User: The target is Protein FAM136A: MAELQQLRVQEAVESMVKSLERENIRKMQGLMFRCSASCCEDSQASMKQVHQCIERCHVPLAQAQALVTSELEKFQDRLARCTMHCNDKAKDSIDAGSKELQVKQQLDSCVTKCVDDHMHLIPTMTKKMKEALLSIGK
The starting antibody Fv, with heavy (HC) and light (LC) chains each numbered sequentially, is: VH: QVQLQQWGAGLLKPSETLSLTCAVYGGSLSGQSWSWIRQPPGKGLEWIGEIRLLGFTNYNPSLKSRVTMSVDTSKNQFSLKVSSVTAADTAVYFCARKSLLIRGLEVWGKGTTVTVSS VL: QSVLTQPPSASGTPGQRVSISCSGSSSNDGLKRVWWYQQLPGTAPKLLIFGNKYRPSGVPDRFSGSKSGTSASLAISGLRSEDEADYYCAAKDKGKLVNVFGTGTKVTVL

Modelled complex:
Amino acid sequence: MAELQQLRVQEAVESMVKSLERENIRKMQGLMFRCSASCCEDSQASMKQVHQCIERCHVPLAQAQALVTSELEKFQDRLARCTMHCNDKAKDSIDAGSKELQVKQQLDSCVTKCVDDHMHLIPTMTKKMKEALLSIGK
Amino acid sequence: QVQLQQWGAGLLKPSETLSLTCAVYGGSLSGQSWSWIRQPPGKGLEWIGEIRLLGFTNYNPSLKSRVTMSVDTSKNQFSLKVSSVTAADTAVYFCARKSLLIRGLEVWGKGTTVTVSS
Amino acid sequence: QSVLTQPPSASGTPGQRVSISCSGSSSNDGLKRVWWYQQLPGTAPKLLIFGNKYRPSGVPDRFSGSKSGTSASLAISGLRSEDEADYYCAAKDKGKLVNVFGTGTKVTVL
């Protein structure tokens, strides 16, 4: 069922994102807050200067969030293209006269394979994201 | 069979903060992407933003400075806040779930009417 | 700022075919993937088409989607009185990964 495959993908992606947060993002968030607090310690700075200082402190975390968001969107787009191909094959089978039950079973099998293949990619994607996150801020 | 129930204050004065909540039934909040959409009277749909895994947010640039979204996993709820409201924020507000495989807004709340008076 | 332009209205008599266009720009990721939503009077929108042309379970096959370049189209064949609704296309803004709705088309059944 497509609902079961959606749950499998959801759990795998959630696990990956939790790992990235625990190992990389949380540390960057802590650095951002300490940096921001330091901006407030200069009694000679204008209000505008303090706000600009704080904005600069947020840049590394914003870059990290953009990286993770972009990679997740790419992964989900790849998976969606795979399942769209499954729908094309199901349509072809109906047009060729196959019975609806048989076509539904073929579609479910095709979507399951799409999910299996793409979940196989998650460890490599995770490693590349962790490496990229470490290079932010140097 | 996910269902969304939403609520919040329907009448606000200018400069107040709009606050809406959406509760998720028949499914888990975590590991999914959740959206807010609004529709001014007699006008089209406007995407406000979404909250993704682990609280990452993505907002409509035109509203970004005034919008905050959050998640309460213990209550299986997600929320929208819009600060400094004006009459232009009068609309029906919908919460929705983005499908991971179809990538569209497949499950919608029934909407909450918000009116900002003068 | 990206804009998805739709005609404000379209009409037909029962049994006719009605088409609704959705025009984007290069900032809309070339309309690589388009969604269509139906909003019946007084209700929340409902997903009608995903991936340019695919129907979710429960959507009648008289609804079809297509795409050519930066333009997409929703067609309703065999128009019925219950098809009287507002229709919105949607896509992502390439530069900001932000979702954008079209301007909307009111379909009237005469």

Reply: Every structure and binding outcome here is a prediction from a modeled interface, not a measurement.

User: LC Arg33 forms a salt bridge with target Asp77, while LC Tyr54 touches target Met84, Asn87 and Asp88. Would LC R33F/Y54F make a stronger or weaker binder?

Reply: Neither; predicted binding is comparable, so the starting design stays. LC Phe33 trades the salt bridge for contact with target Arg81 and Met84. LC Phe54 keeps its packing but, lacking a hydroxyl, loses hydrogen bonds to target Asp88 and the Met84 backbone. Gains and losses may cancel.

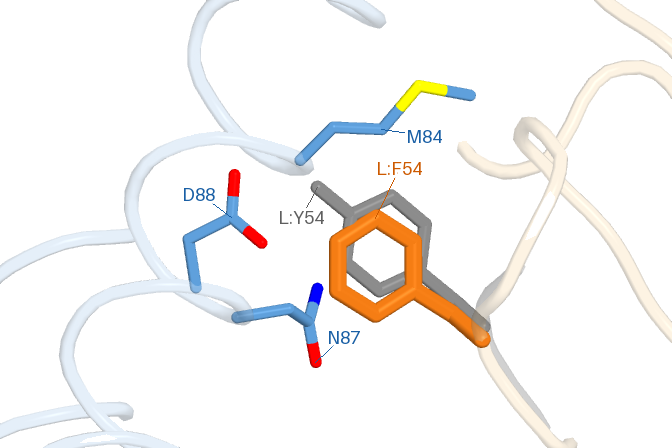
LC Y54F beside target Met84, Asn87 and Asp88, with the old side chain gray, the new orange and target residues blue. These views use one predicted model apiece and draw its polar contacts as dashes; some don't hold up in repeat predictions, and the text doesn't count them.

User: The HC Ser30 backbone hydrogen-bonds to target Gln10, and HC Arg103 pairs with target Glu73 and Asp77. Does HC S30I/R103P cost any binding?

Reply: No cost; predicted binding holds, though neither edit is kept. HC Ile30 now meets target Glu14 and HC Pro103 meets target Ala80, perhaps offsetting the lost polar bonds.

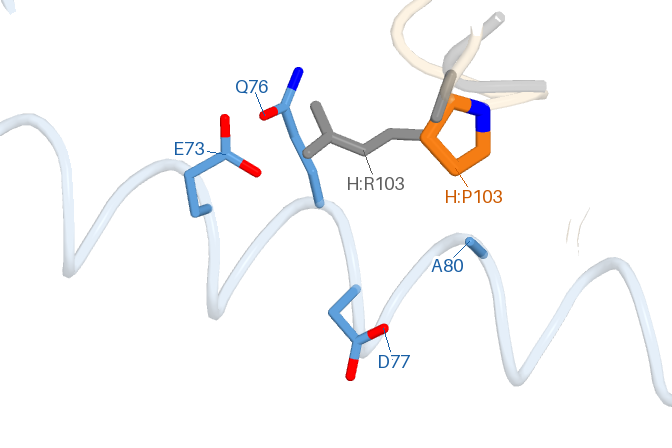
HC R103P with target Glu73, Gln76, Asp77 and Ala80.

User: HC Arg52 forms a salt bridge with target Glu73, and HC Leu53 rests against target Val13 and Val17. Evaluate the effect of HC R52N/L53P on affinity.

Reply: Predicted affinity increases greatly, making this the best design so far. HC Asn52 hydrogen-bonds to target Thr69, and HC Pro53 sits against target Val13 and Leu72. A short polar side chain beside a rigid proline may seat the loop better on these helices, but the edits' contributions cannot be separated.

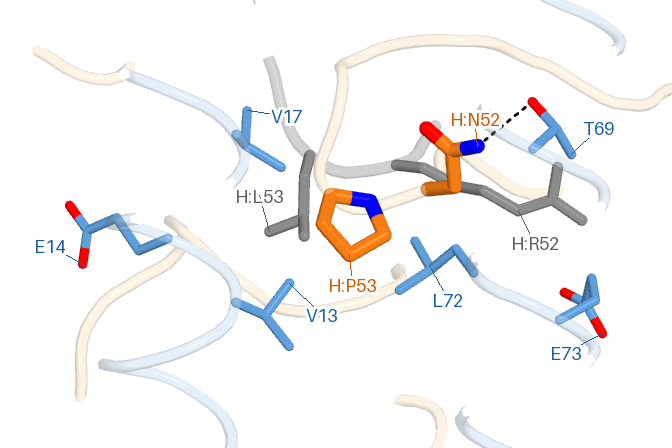
HC R52N/L53P with target Val13, Val17, Thr69, Leu72 and Glu73.

User: HC Asn52 now bonds to target Thr69, and HC Leu100 touches target Gln6, Val9 and Gln10. Would you call HC N52S/L100I stronger or weaker?

Reply: Weaker in the prediction, so both edits are dropped. HC Ile100 keeps the leucine's contacts, while HC Ser52 has no stable partner. Serine may be too short to reach target Thr69, although the isoleucine could also contribute.

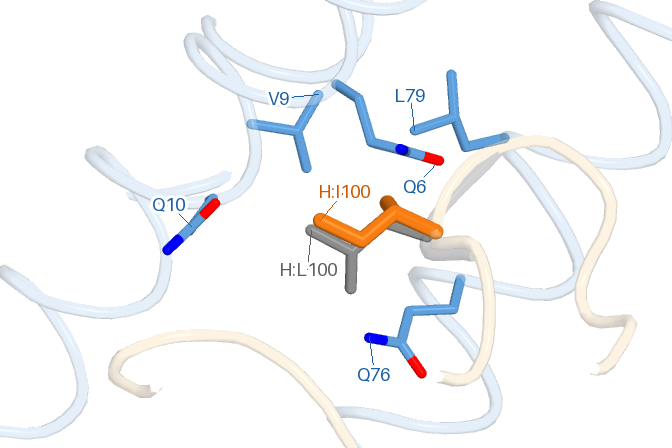
HC L100I with target Gln6, Val9, Gln10, Gln76 and Leu79.

User: HC Ser30 touches target Gln10 and Glu14, and HC Arg103 still pairs with target Glu73 and Asp77. Does HC S30G/R103P cost us anything?

Reply: No, modeled binding holds, and the best design so far is unchanged. HC Gly30 keeps only the backbone bond to target Gln10. HC Pro103 loses the salt bridges but stays against target Gln76 and Ala80. New hydrogen bonds from HC Ser28 and HC Ser99 may compensate.

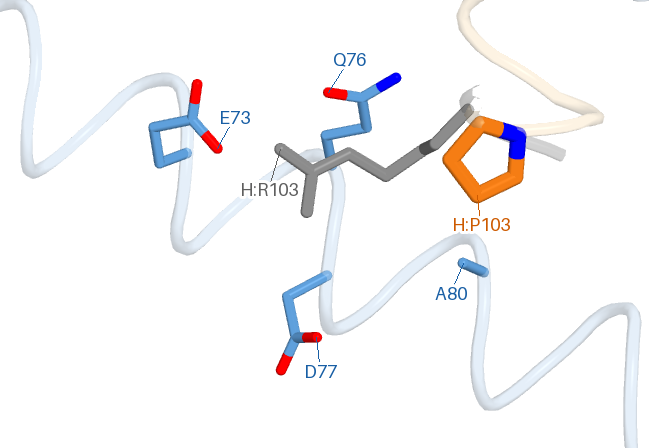
HC R103P beside target Glu73, Gln76, Asp77 and Ala80.

User: HC Ser30 contacts target Gln10 and Glu14, while HC Arg97 pairs with target Glu3 and leans on Gln6. Evaluate HC S30L/R97Q.

Reply: Predicted affinity decreases, and the pair is discarded. HC Leu30 preserves the serine's contacts, but HC Gln97 loses the salt bridge and only grazes target Gln6, which also loses hydrogen bonds from HC Gln32 and HC Leu100. Removing the arginine's charge and reach seems the likelier cause, though it is not tested alone.

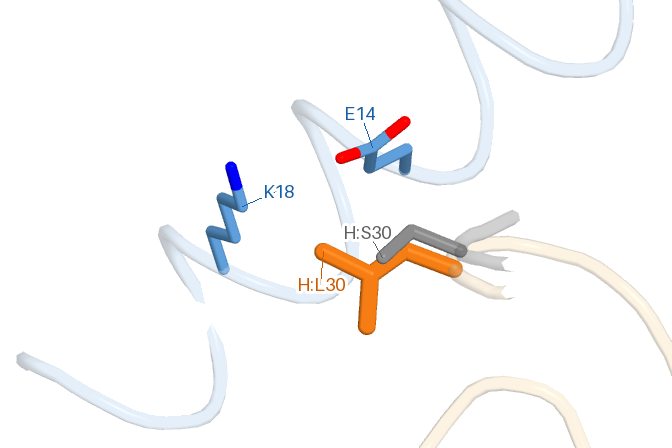
HC S30L with target Glu14 and Lys18.

User: HC Leu100 lies against target Gln6, Val9 and Gln10. Would HC L100Y give a stronger or weaker binder?

Reply: Stronger, by prediction, and it becomes the best design so far. HC Tyr100 retains those contacts, including a backbone hydrogen bond to target Gln6, and also reaches target Val13 and Gln76. This lone edit earns the credit, probably because the larger ring fills more space between the target's helices.

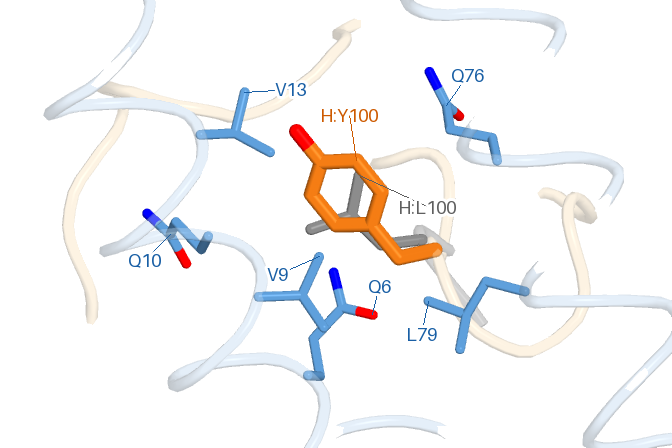
HC L100Y with target Gln6, Val9, Gln10, Val13, Gln76 and Leu79.

User: HC Ser99 hydrogen-bonds to target Gln6. Does HC S99N cost any binding?

Reply: No cost is predicted, but no gain either, so serine stays. HC Asn99 only brushes target Gln6, suggesting that this hydrogen bond contributes little.

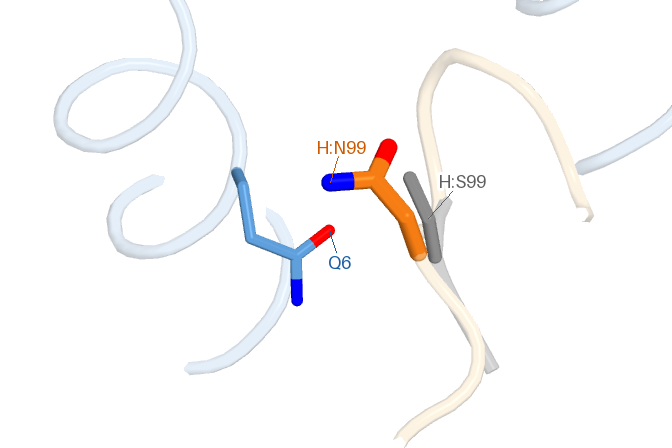
HC S99N with target Gln6.

User: LC Arg33 pairs with target Asp77 but sits near the positive target Arg81. LC Phe50, in the framework, hardly reaches target Asn87. Evaluate LC R33L/F50Y.

Reply: There is no discernible effect on predicted affinity, and neither edit is kept. LC Leu33 meets target Met84, and LC Tyr50 hydrogen-bonds to target Asn87. These contacts and reduced repulsion may simply balance the lost salt bridge.

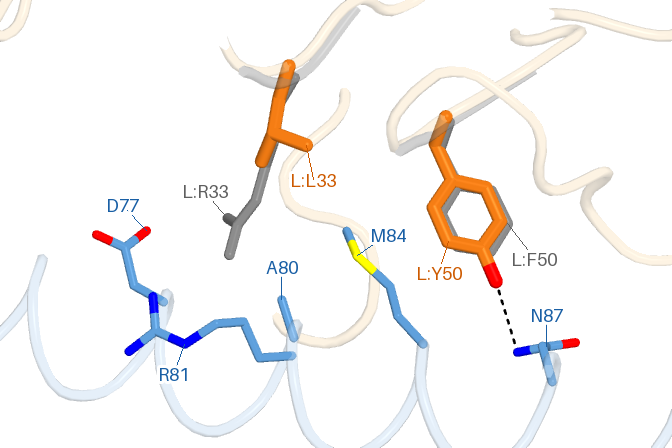
LC R33L/F50Y with target Asp77, Arg81, Met84 and Asn87.

User: HC Leu54 touches target Val17 and Val68, and LC Tyr54 hydrogen-bonds to target Asp88 and the Met84 backbone. Is HC L54F/LC Y54H stronger or weaker?

Reply: Stronger in the model, giving a new best design so far. HC Phe54 nestles among target Met16, Val17, Leu20, Ile25, Val68 and Leu72. LC His54 keeps the bond to target Asp88 but loses the backbone one. Fuller coverage of the hydrophobic patch by phenylalanine is the likely reason, though the edits are only tested together.

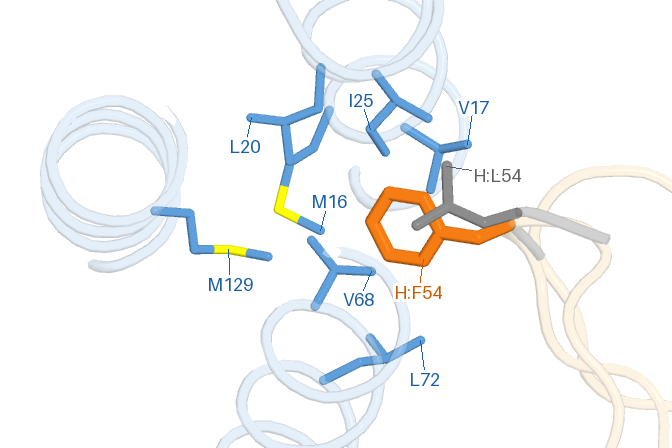
HC L54F with target Met16, Val17, Leu20, Ile25, Val68 and Leu72.

User: HC Ser30 contacts target Gln10 and Glu14, while HC Ser99 now only skims target Gln6. Does HC S30G/S99N cost us anything?

Reply: No, computed binding holds, and both serines stay. HC Gly30 keeps its backbone bond but leaves target Glu14, while HC Asn99 hydrogen-bonds to target Gln6. That bond again seems to matter little.

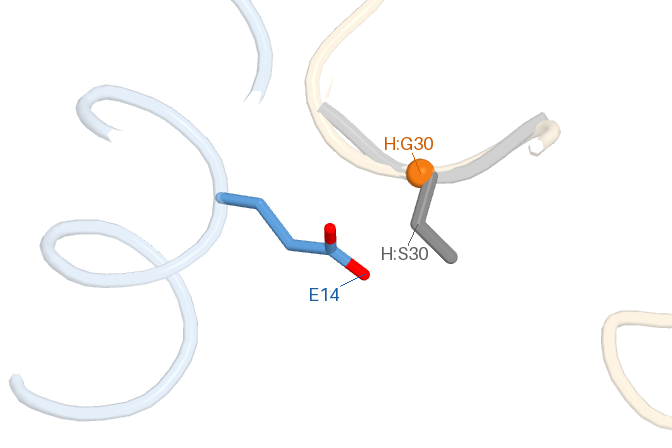
HC S30G with target Glu14.

User: HC Gln32 hydrogen-bonds to target Gln6 and Gln10, and LC Gly51 scarcely meets target Met84. Evaluate HC Q32L/LC G51F.

Reply: Predicted affinity shows no discernible change, so the edits are set aside. HC Leu32 still touches target Gln10 without the hydrogen bonds, and LC Phe51 covers target Ala80 and Met84. Added packing may offset lost polar contacts.

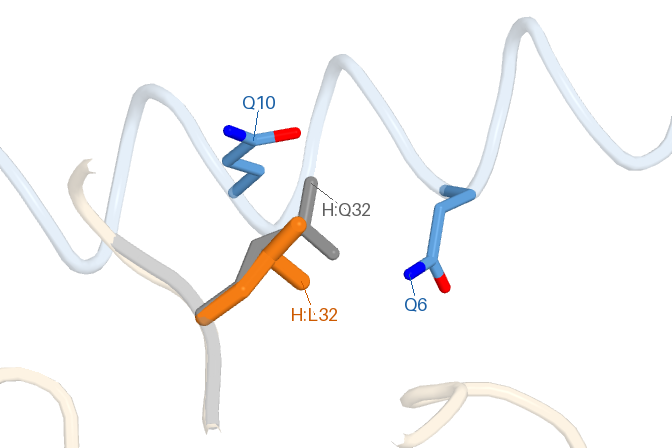
HC Q32L with target Gln6 and Gln10.

User: HC Gln32 bonds to those same glutamines, and LC Arg33 pairs with target Asp77 and touches Met84. Would HC Q32L/LC R33F be stronger or weaker?

Reply: Neither; the prediction is comparable, and nothing is carried forward. HC Leu32 again loses the hydrogen bonds, while LC Phe33 lies across target Asp77, Arg81 and Met84. The lost salt bridge may be worth little with a like charge so close.

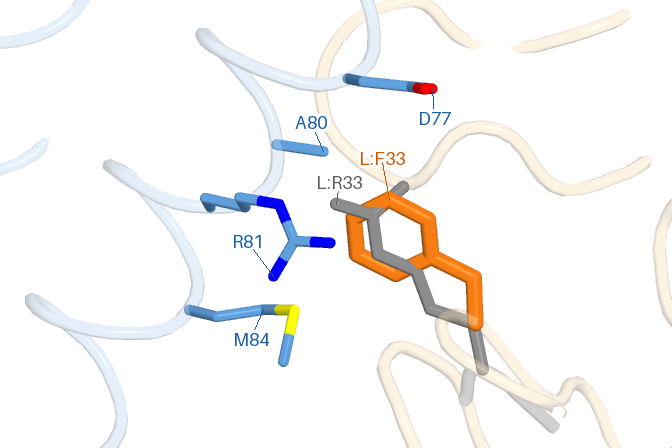
LC R33F with target Asp77, Ala80, Arg81 and Met84.

User: LC Arg33 has its salt bridge to target Asp77, whereas LC Lys96 has no lasting target contact. Does LC R33K/K96G cost any binding?

Reply: No, binding is expected to hold, and the best design so far stands. LC Lys33 loses the salt bridge despite its charge and just grazes target Met84, while LC Gly96 brushes target Glu73. Neither original side chain appears essential.

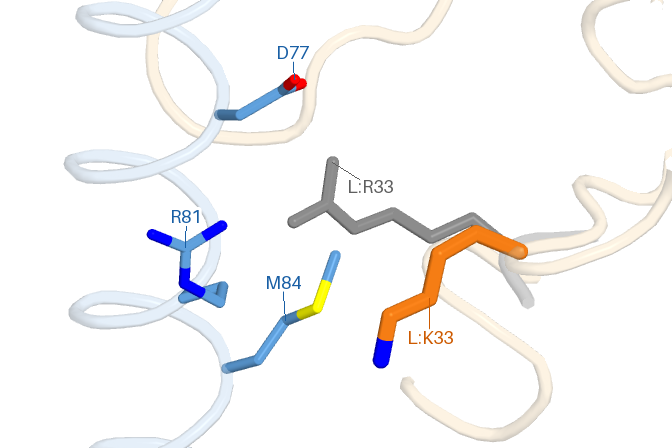
LC R33K with target Asp77, Arg81 and Met84.

User: The HC Ser28 backbone bonds to target Gln10, and LC Arg33 contacts target Asp77 and Met84. Evaluate HC S28T/LC R33G.

Reply: No discernible effect on affinity is predicted, so neither edit is adopted. HC Thr28 adds a hydrogen bond to target Gln10, while LC Gly33 loses stable contact. The tolerance of such varied replacements suggests that LC position 33 contributes little overall.

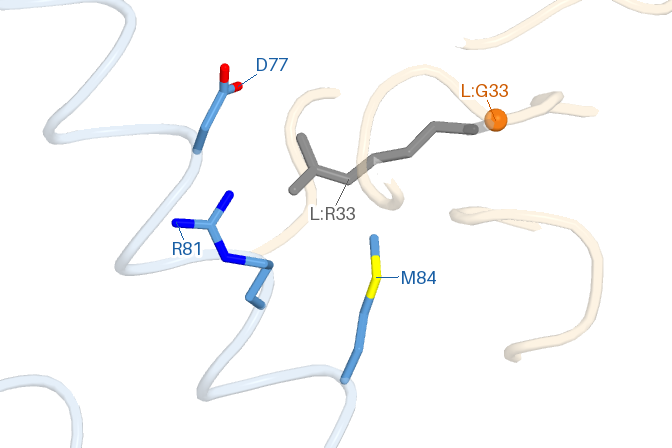
LC R33G with target Asp77, Arg81 and Met84.

User: HC Gln32 hydrogen-bonds to target Gln6 and Gln10, and HC Asn52 to target Thr69. Would you call HC Q32L/N52H stronger or weaker?

Reply: Much weaker in the prediction, so it is dropped. HC Leu32 and HC His52 touch target Gln10 and Thr69 respectively, without hydrogen bonds. HC Pro53 shifts from target Val13 to Val17, and HC Phe54 loses target Met16 and Leu72 while gaining Glu21. Since HC Q32L is tolerated in other pairs, the bulkier histidine probably unseats the loop, although a combined effect is possible.

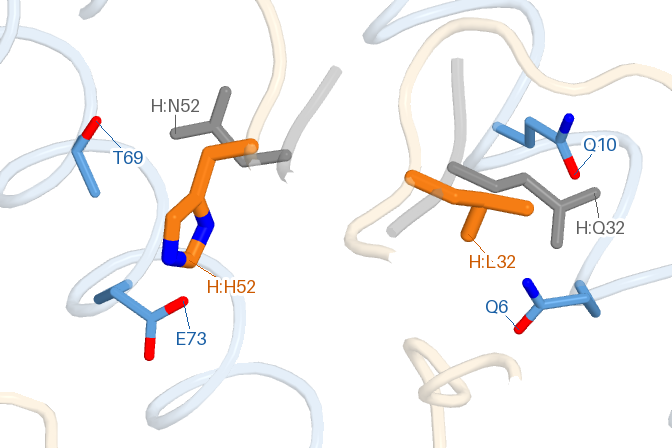
HC Q32L/N52H with target Gln6, Gln10, Thr69 and Glu73.

User: Which design is best overall, and what does this target want from a binder?

Reply: The best carries HC R52N/L53P/L54F/L100Y and LC Y54H. It has a confidently modeled interface and is predicted to bind far better than the start.
Its sequence is: VH: QVQLQQWGAGLLKPSETLSLTCAVYGGSLSGQSWSWIRQPPGKGLEWIGEINPFGFTNYNPSLKSRVTMSVDTSKNQFSLKVSSVTAADTAVYFCARKSYLIRGLEVWGKGTTVTVSS VL: QSVLTQPPSASGTPGQRVSISCSGSSSNDGLKRVWWYQQLPGTAPKLLIFGNKHRPSGVPDRFSGSKSGTSASLAISGLRSEDEADYYCAAKDKGKLVNVFGTGTKVTVL

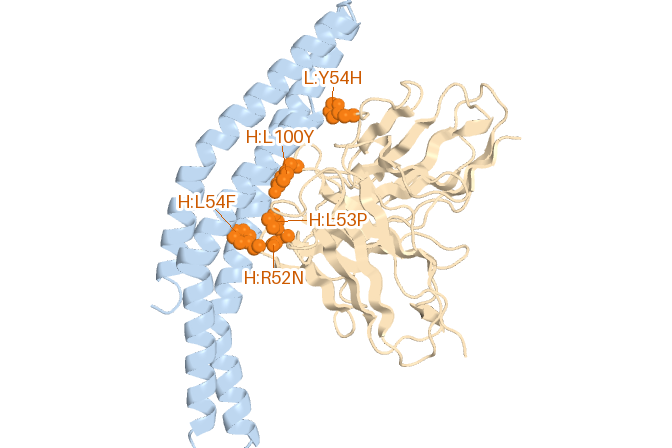
The whole final complex, with the target pale blue, the binder pale orange and side chains that differ from the start as orange spheres.

The predictions favor a closely fitted heavy-chain loop: HC Asn52 bonding to target Thr69, HC Pro53 against target Val13 and Leu72, and aromatic HC Phe54 in the hydrophobic patch around target Val17, Leu20 and Val68. They also favor a large aromatic at HC position 100, where tyrosine spans from target Val9 to Gln76 and provides the only gain isolated to one edit.

Around that core, they support keeping positive HC Arg97 near target Glu3. Changes at LC position 33 and HC positions 99 and 103 are tolerated but bring no predicted gain. What they suggest avoiding is loss of HC Arg97 and, above all, replacing HC Asn52 with a side chain that misses the bond to target Thr69 or disturbs the neighboring hydrophobic contacts.